The site on this Paenibacillaceae glutaredoxin poses a mixed chemical problem: acidic and basic side chains lie close together, alongside exposed hydrophobic groups on helices and loops. A binder has to cover the nonpolar surface while finding partners for charges of both signs.

Target sequence: MAVPQKVILWGRNGCSFCDNVKSVLAAHDYPYEWIDVEGKDVLRDVLEVKYGSRLIPVVEIGGEGKFEALLHTELDRLESFLKAE

Starting antibody Fv: VH: EVQLVESGGGLVQPGRSLRLSCAASGFTDGVDDMHWVRQAPGKGLEWVSGISDDGSYIGYADSVKGRFIISRDNAKNSLHLQMNSLRVEDTALYYCAKVELTKPSSSSSLSLELMVVWGQGTTVTVSS VL: QSVLTQPPSVSGAPGQRVTISCTGSSSNIGGGNFVHWYQQLPGTAPKLLIYDNSYRPSGVPDRFSGSKSGTSASLAITGLQAEDEADYYCQSFDRSTRTYVFGGGTRLTVL

Predicted complex (target, then binder):
Amino acid sequence: MAVPQKVILWGRNGCSFCDNVKSVLAAHDYPYEWIDVEGKDVLRDVLEVKYGSRLIPVVEIGGEGKFEALLHTELDRLESFLKAE
Amino acid sequence: EVQLVESGGGLVQPGRSLRLSCAASGFTDGVDDMHWVRQAPGKGLEWVSGISDDGSYIGYADSVKGRFIISRDNAKNSLHLQMNSLRVEDTALYYCAKVELTKPSSSSSLSLELMVVWGQGTTVTVSS
Amino acid sequence: QSVLTQPPSVSGAPGQRVTISCTGSSSNIGGGNFVHWYQQLPGTAPKLLIYDNSYRPSGVPDRFSGSKSGTSASLAITGLQAEDEADYYCQSFDRSTRTYVFGGGTRLTVL
């Protein structure tokens, strides 16, 4: 049986797009780690270094030290991932 | 539809100050960064300063660092640029720009598109 | 000089293809930072044409396309039309200065 992949959501409170991602995750009863970037520019620097974008939301999916990211243009792929597992 | 209107430009002598304002109207949501971009007569675009939605990032071009102060008031949807110790080379049309995410037309998808809205600019002339 | 280098001008005939280059460094384009492209028609504010290297905003025709490789980016315009005559700017973020940077601009003339 494959180990469930981890989902990490980078966002902030008051971001309606971040809330939409949370709602999709909740609808599938899928656990995720929340990373709040509010007031912490260093966290946006991490996103910029890793993926070239400082904009939230960003969803990371992976495990065992290997993650891929869904940036703002790619978020539709989240639901396909959740259904596959 | 988001619209941006800049104000506060004018003719001033070197060493004086001006304060630019940018009023945003229309619906905005979630994630946006705001910027000042200037264009000297007959020249290209020059980024001047930017500020993130939560204020945690603030940046300045080297040419204005220490003289200009960017700020924003999210309750009033306004952006400001305090310009001190003005120099002749600060003469330009100053644009306000807003970088935001938006949903593609009539979509229930999670995916977003980037939009950049520009104002029409306000003219600053620094001359003796 | 501009942090990002563009040719000062390019030209093409209607229906042809032109490309506009944008060359940066390892601290910006080469470091993986996104490239955006803006079109500025005479007497008007700039308009976003391409974002995140290769995506088009709604309303931008598919004859405009962007790409990035190494420290450089390219804007391609196919099926050139008279209304494409404008100035074009690339833009990115520079990690070493933590500032946004524009190219010097390219004047496109349609012959």
């Amino acid at each position: 049986m494959a180990v469930p992949q981890k989902v990490i959501l980078w966002g902030r409170n008051g971001c309606s797009f971040c809330d939409n991602v949370k709602s999709v995750l909740a609808a599938h009863d899928y656990p995720y780690e929340w990373i709040d970037v509010e007031g912490k520019d260093v966290l946006r620097d991490v996103l910029e270094v890793k993926y070239g974008s400082r904009l939230i939301p960003v969803v990371e999916i992976g495990g065992e030290g290997k993650f891929e990211a869904l940036l703002h243009t790619e978020l539709d792929r989240l639901e396909s991932f959740l259904k596959a597992e | 539809e988001v619209q941006l209107v800049e104000s506060g430009g004018g003719l001033v002598q070197p060493g004086r100050s001006l304060r630019l304002s940018c009023a945003a109207s229309g619906f905005t949501d979630g994630v946006d960064d705001m910027h000042w971009v200037r264009q000297a007569p007959g020249k290209g675009l020059e980024w001047v300063s930017g500020i993130s939605d939560d204020g945690s990032y603030i940046g300045y071009a080297d040419s204005v660092k220490g003289r200009f102060i960017i700020s924003r008031d999210n309750a009033k949807n306004s952006l400001h640029l305090q310009m001190n110790s003005l120099r002749v080379e600060d003469t330009a049309l100053y644009y306000c720009a807003k970088v935001e995410l938006t949903k593609p037309s009539s979509s229930s998808s999670l995916s977003l598109e980037l939009m950049v809205v520009w104002g029409q600019g306000t003219t600053v002339t620094v001359s003796s | 000089q501009s942090v990002l280098t563009q040719p000062p001008s390019v030209s093409g005939a209607p229906g042809q293809r032109v490309t506009i280059s944008c060359t940066g460094s390892s601290s910006n384009i080469g470091g993986g930072n996104f490239v955006h492209w803006y079109q500025q028609l005479p007497g008007t504010a700039p308009k976003l044409l391409i974002y995140d290297n290769s995506y088009r905003p709604s309303g931008v025709p598919d004859r405009f396309s962007g790409s990035k490789s190494g420290t450089s980016a390219s804007l391609a315009i196919t099926g050139l039309q008279a209304e494409d005559e404008a100035d074009y700017y690339c833009q990115s973020f520079d990690r070493s200065t933590r500032t946004y940077v524009f190219g010097g601009g390219t004047r496109l003339t349609v012959l």

Every structure and binding outcome here comes from computation rather than experiment. Residues are numbered sequentially along each chain, not by an antibody scheme.

At the start, heavy-chain CDR-H3 lies against target F17, H72 and L75, while CDR-H2 pairs with target R12 and R44. The light-chain loops meet target D41, D45, E48 and the stretch from L71 to T73. Each mutant is built on the running best, initially this Fv, and compared with it.

Predicted binding to the target under light-chain R98K is improved. At this CDR-L3 position, lysine keeps arginine's salt bridges to target D41 and D45 and still sits near the positive R54. Elsewhere, light-chain F93 gains contact with target R54, and heavy-chain D54 loses its salt bridge to target R44. These changes do not clearly explain the gain. The substitution is carried forward.

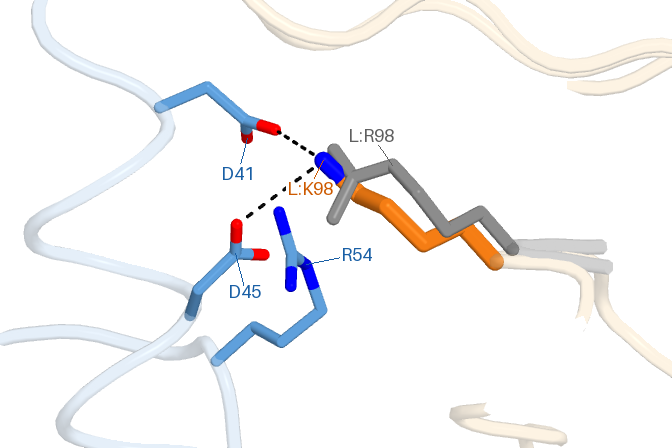
Light-chain R98K beside target D41, D45 and R54, with the old side chain gray, the new one orange and target residues blue. Here and below, any dashes link polar atoms that lie close in one sampled model; the description keeps to bonds found in a majority of the models.

Grafting heavy-chain S56W + L112W onto the running best greatly loosens its predicted grip. The CDR-H2 serine rests against target G39 and D41, while the CDR-H3 leucine contacts target F17 and H72 and shares a backbone hydrogen bond with H72. The mutant cannot be placed reliably on the target. Crowding by one or both tryptophans is plausible but unconfirmed.

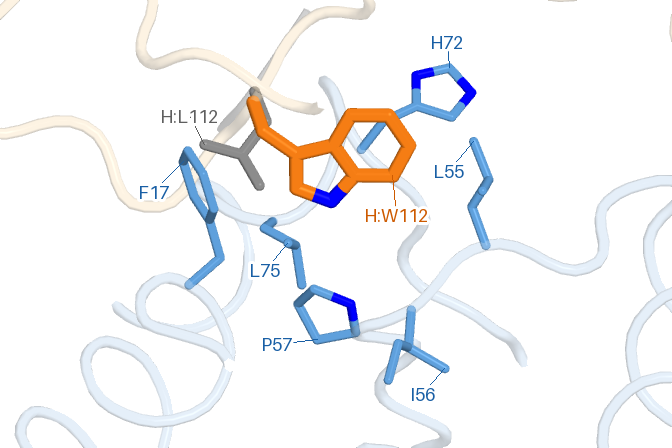
Heavy-chain L112W with target F17, L55, H72 and L75.

The computed affinity of heavy-chain Y57R + light-chain F34Y comes out far behind the running best. In CDR-H2, arginine adds a salt bridge to the existing contact with target D41, but approaches target R54. In CDR-L1, tyrosine retains target L71 but loses phenylalanine's contacts with target G52 and S53, including a backbone hydrogen bond to G52. Either repulsion or the lost loop contacts could be responsible.

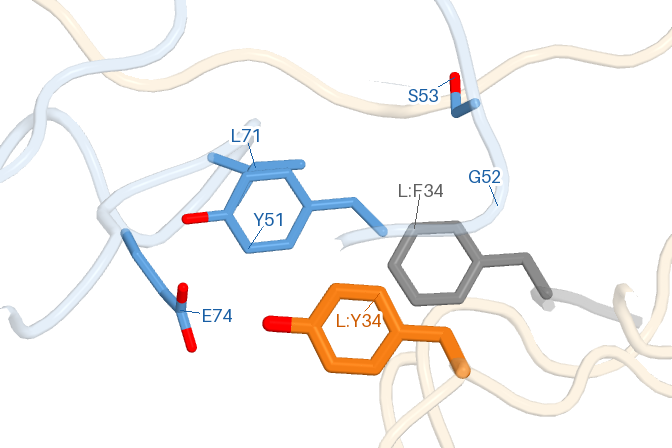
Light-chain F34Y with target G52, S53 and L71.

In this binder, light-chain N33D does not appreciably alter predicted binding. The CDR-L1 residue trades a hydrogen bond to target E48 for a meeting of negative charges, and light-chain Y55 loses its hydrogen bond to target T73. Both changes look costly, so the contacts leave this tolerance unexplained. The running best stays as it is.

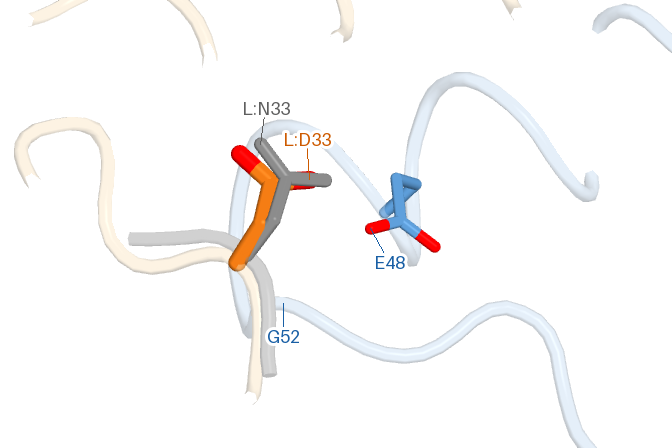
Light-chain N33D with target E48 and G52.

Modelled binding under heavy-chain D29S + L112P is severely impaired. The CDR-H1 position shifts its contact from target S16 to F17. Proline still touches target F17 and H72 but loses the backbone hydrogen bond to H72, and neighboring heavy-chain L101, L110 and S111 also lose contacts. Proline has a constrained backbone and no amide hydrogen, so it may disturb CDR-H3, although this pair does not isolate its effect.

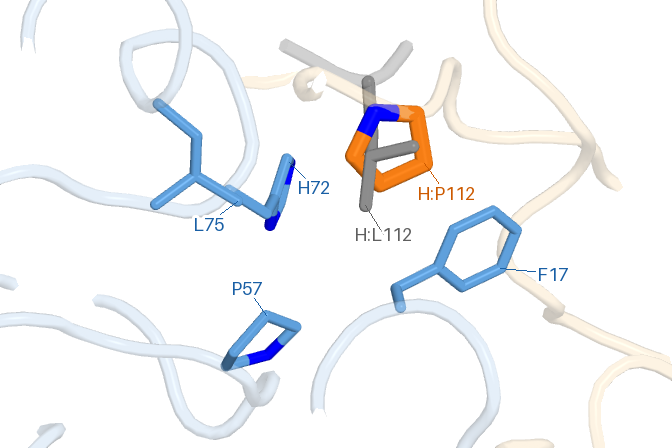
Heavy-chain L112P with target F17, P57, H72 and L75.

Adding heavy-chain L110F to the running best loosens its modelled grip. This CDR-H3 leucine nestles among target N20, V21, V24, L75 and L78, and phenylalanine keeps all but L78. A branched aliphatic side chain probably fits this helical surface better than a flat ring.

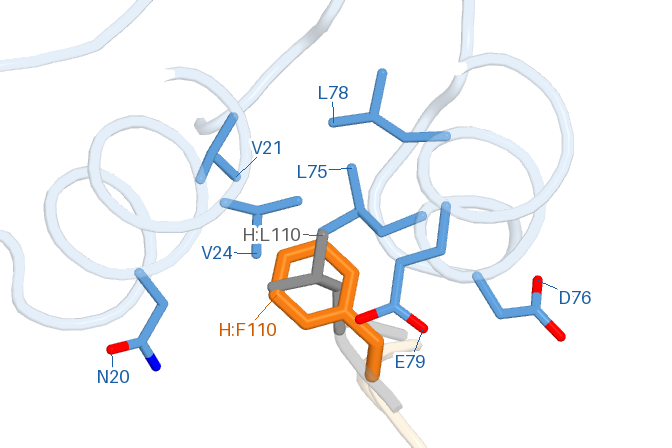
Heavy-chain L110F with target N20, V21, V24, L75 and L78.

The predicted affinity of the light-chain D52Y mutant, set against the running best, comes out behind. Tyrosine in CDR-L2 preserves the hydrogen bond to target H72 and adds packing against H72 and T73. However, light-chain F34 and Y55 lose their hydrogen bonds to target G52 and T73, and heavy-chain L110 loses target L78. Accommodating the ring appears to unsettle other contacts.

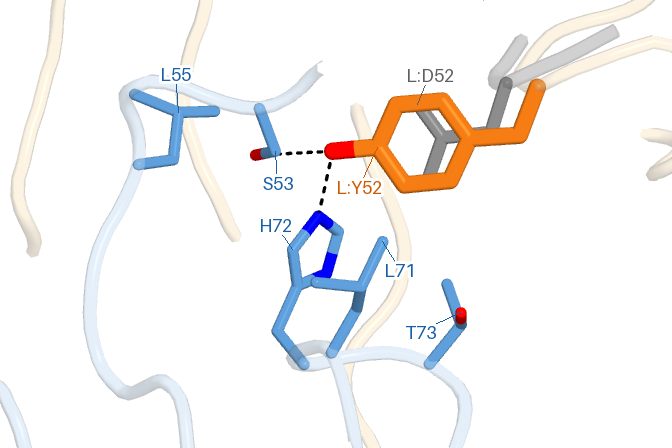
Light-chain D52Y with target L71, H72 and T73.

In this binder, heavy-chain Y57T + light-chain Y100R reduces predicted binding. Where tyrosine simply lies against target D41, threonine hydrogen-bonds to target D41 and R54. In CDR-L3, a tyrosine that grazes R54 becomes an arginine that pairs with target E48 but brings positive charge near R54. Light-chain N33 loses its bond to E48, and heavy-chain S56 its contact with D41. These costs may outweigh the new polar contacts.

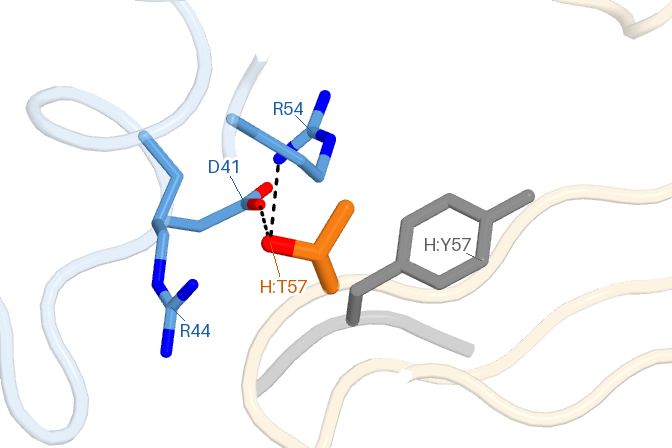
Heavy-chain Y57T with target D41, R44 and R54.

Computed binding under heavy-chain G30N + light-chain N33D is improved. In CDR-H1, glycine's backbone hydrogen bond to target R12 gives way to glancing contact with R12 and S16, while heavy-chain V31 gains target C15. The aspartate again sits near target E48. Since it is neutral alone, the asparagine or the combination probably supplies the gain, perhaps by reseating CDR-H1. Both substitutions are carried forward.

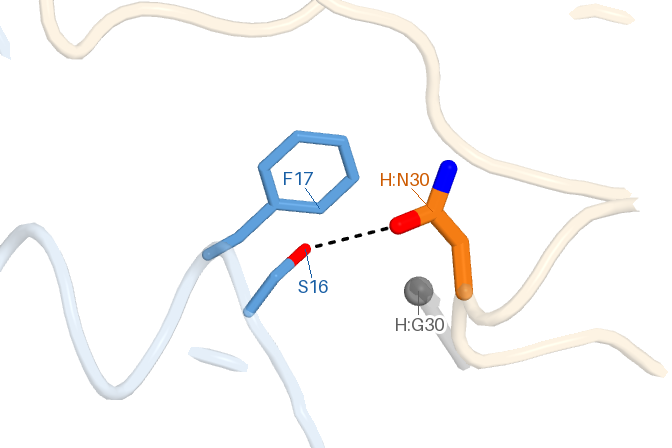
Heavy-chain G30N with target S16 and F17.

Grafting heavy-chain D53Q + light-chain D52I onto the running best sharply loosens its predicted grip. The heavy-chain aspartate in CDR-H2 forms salt bridges with target R12 and R44, and the light-chain one hydrogen-bonds to target H72. No dependable bound arrangement emerges for the mutant. Glutamine lacks the charge and isoleucine the polar side chain, so either could contribute.

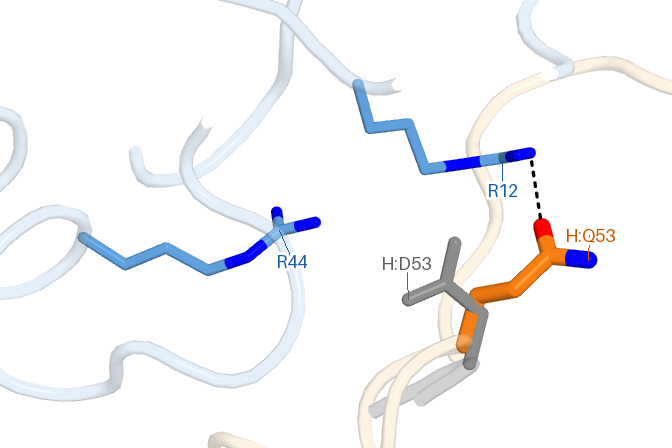
Heavy-chain D53Q with target R12 and R44.

The expected affinity of the heavy-chain S56N mutant falls far behind the running best. Asparagine keeps serine's contact with target G39 but loses D41. Light-chain K98 also loses its salt bridge to D41, and light-chain Y55 its bond to target T73, although heavy-chain Y57 gains target R54. Even modest extra bulk here may shift the wider interface.

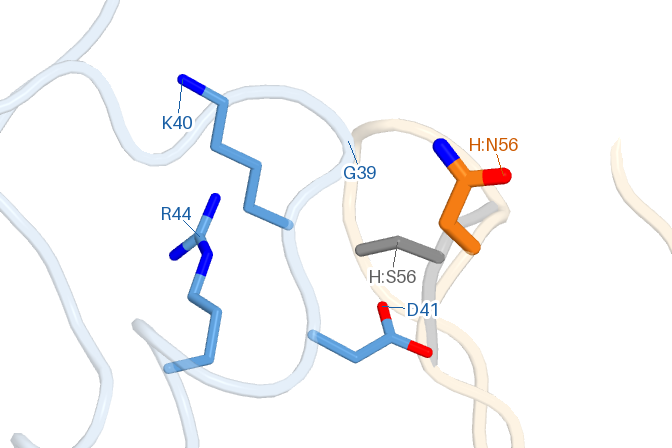
Heavy-chain S56N with target G39, K40, D41 and R44.

At the same position, heavy-chain S56G reduces modelled binding. Glycine only brushes target G39 and D41, and new backbone hydrogen bonds from heavy-chain L110 and S111 to target D76 apparently fail to compensate. Serine seems large enough to make contact yet small enough to fit.

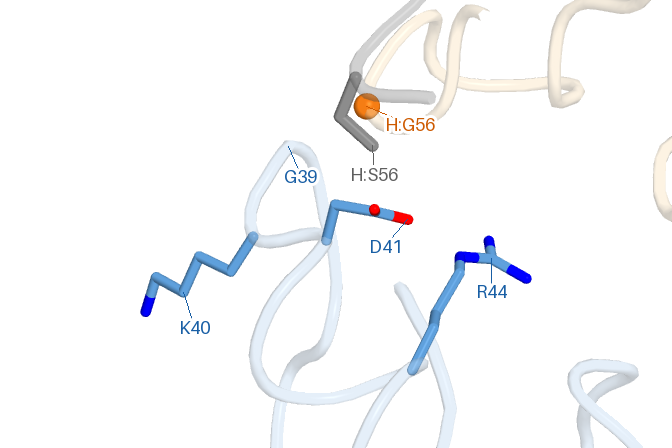
Heavy-chain S56G with target G39, K40, D41 and R44.

Predicted binding under heavy-chain L112P alone is impaired. Contact with target F17 and H72 survives, but the backbone hydrogen bond to H72 again disappears. Heavy-chain L101 loses target L55, and heavy-chain residues 109 to 111 rearrange their bonds around target D76. This suggests that proline costs the loop something even without the accompanying CDR-H1 substitution.

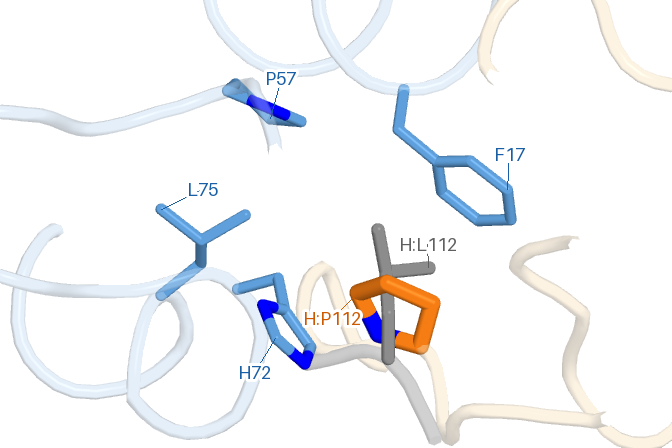
Heavy-chain L112P with target F17, P57, H72 and L75.

Grafting heavy-chain S111D onto the running best leaves its predicted grip about unchanged. The CDR-H3 serine hydrogen-bonds to the backbone of target T73, L75 and D76, whereas aspartate gives up those bonds and puts negative charge beside D76. Heavy-chain L112 loses its hold on target H72, and heavy-chain L101 loses target L55. New backbone hydrogen bonds from heavy-chain S109 and L110 to target N20 and D76 may compensate. The substitution is not kept.

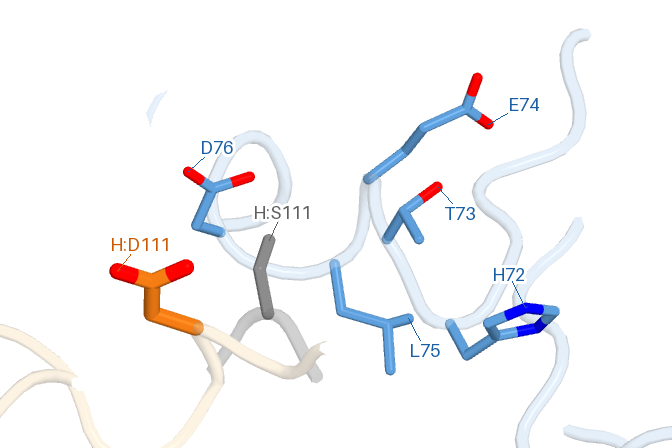
Heavy-chain S111D with target H72, T73, L75 and D76.

The computed affinity of heavy-chain D29T + light-chain F93R comes out ahead of the running best. Threonine exchanges a marginal contact with target S16 for packing against F17, which heavy-chain V31 now also reaches. In CDR-L3, arginine keeps phenylalanine's contacts with target E48 and R54 and adds a salt bridge to E48. These gains plausibly outweigh the like charge of R54 and lost packing elsewhere on target V49, I56 and T73, though neither substitution can be credited alone. Both are kept.

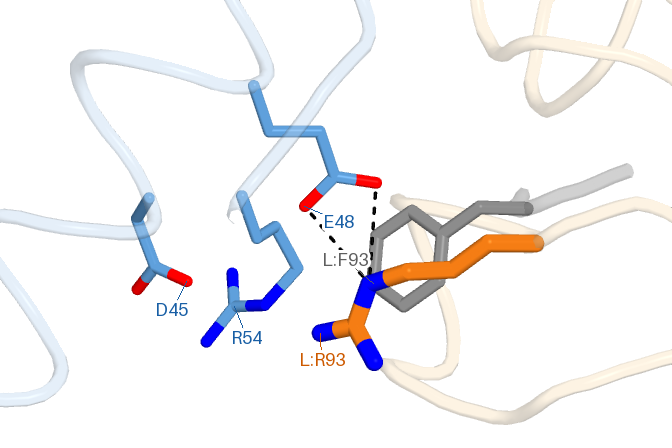
Light-chain F93R with target D45, E48 and R54.

The best design overall carries heavy-chain D29T + G30N and light-chain N33D + F93R + R98K. It is predicted to bind far better than the starting Fv, with a confidently modelled interface.

Final sequence: VH: EVQLVESGGGLVQPGRSLRLSCAASGFTTNVDDMHWVRQAPGKGLEWVSGISDDGSYIGYADSVKGRFIISRDNAKNSLHLQMNSLRVEDTALYYCAKVELTKPSSSSSLSLELMVVWGQGTTVTVSS VL: QSVLTQPPSVSGAPGQRVTISCTGSSSNIGGGDFVHWYQQLPGTAPKLLIYDNSYRPSGVPDRFSGSKSGTSASLAITGLQAEDEADYYCQSRDRSTKTYVFGGGTRLTVL

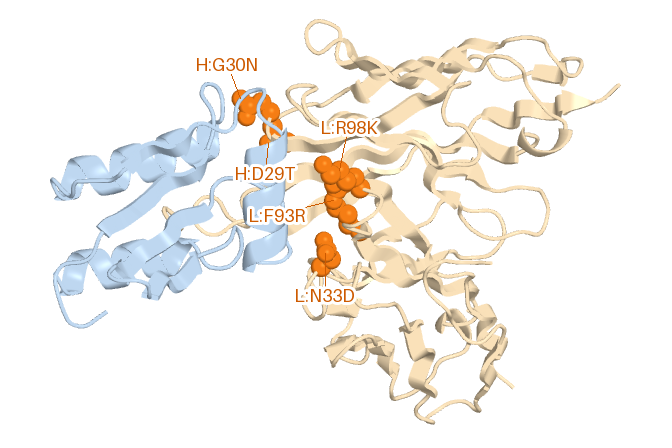
The whole final complex, with the target pale blue, the binder pale orange and side chains that differ from the start as orange spheres.

The predictions favor a binder that covers target F17, L55, H72 and the helical patch around V24 and L75 with leucines at heavy-chain 101, 110 and 112. Beside them, heavy-chain T29, N30 and V31 meet the target from R12 to F17. The favored designs retain heavy-chain D53 for target R12 and R44, light-chain D52 for target H72, light-chain F34 along target G52 and S53, and a small serine at heavy-chain 56. Target D45 and E48 take positive partners in light-chain K98 and R93.

The predictions disfavor an aromatic ring at heavy-chain 110 or light-chain 52, proline at heavy-chain 112, and either enlarging or removing the side chain at heavy-chain 56. Charge alone is a poor guide near target R54, where new salt bridges appear in both better and worse mutants, so each needs weighing against the contacts it displaces.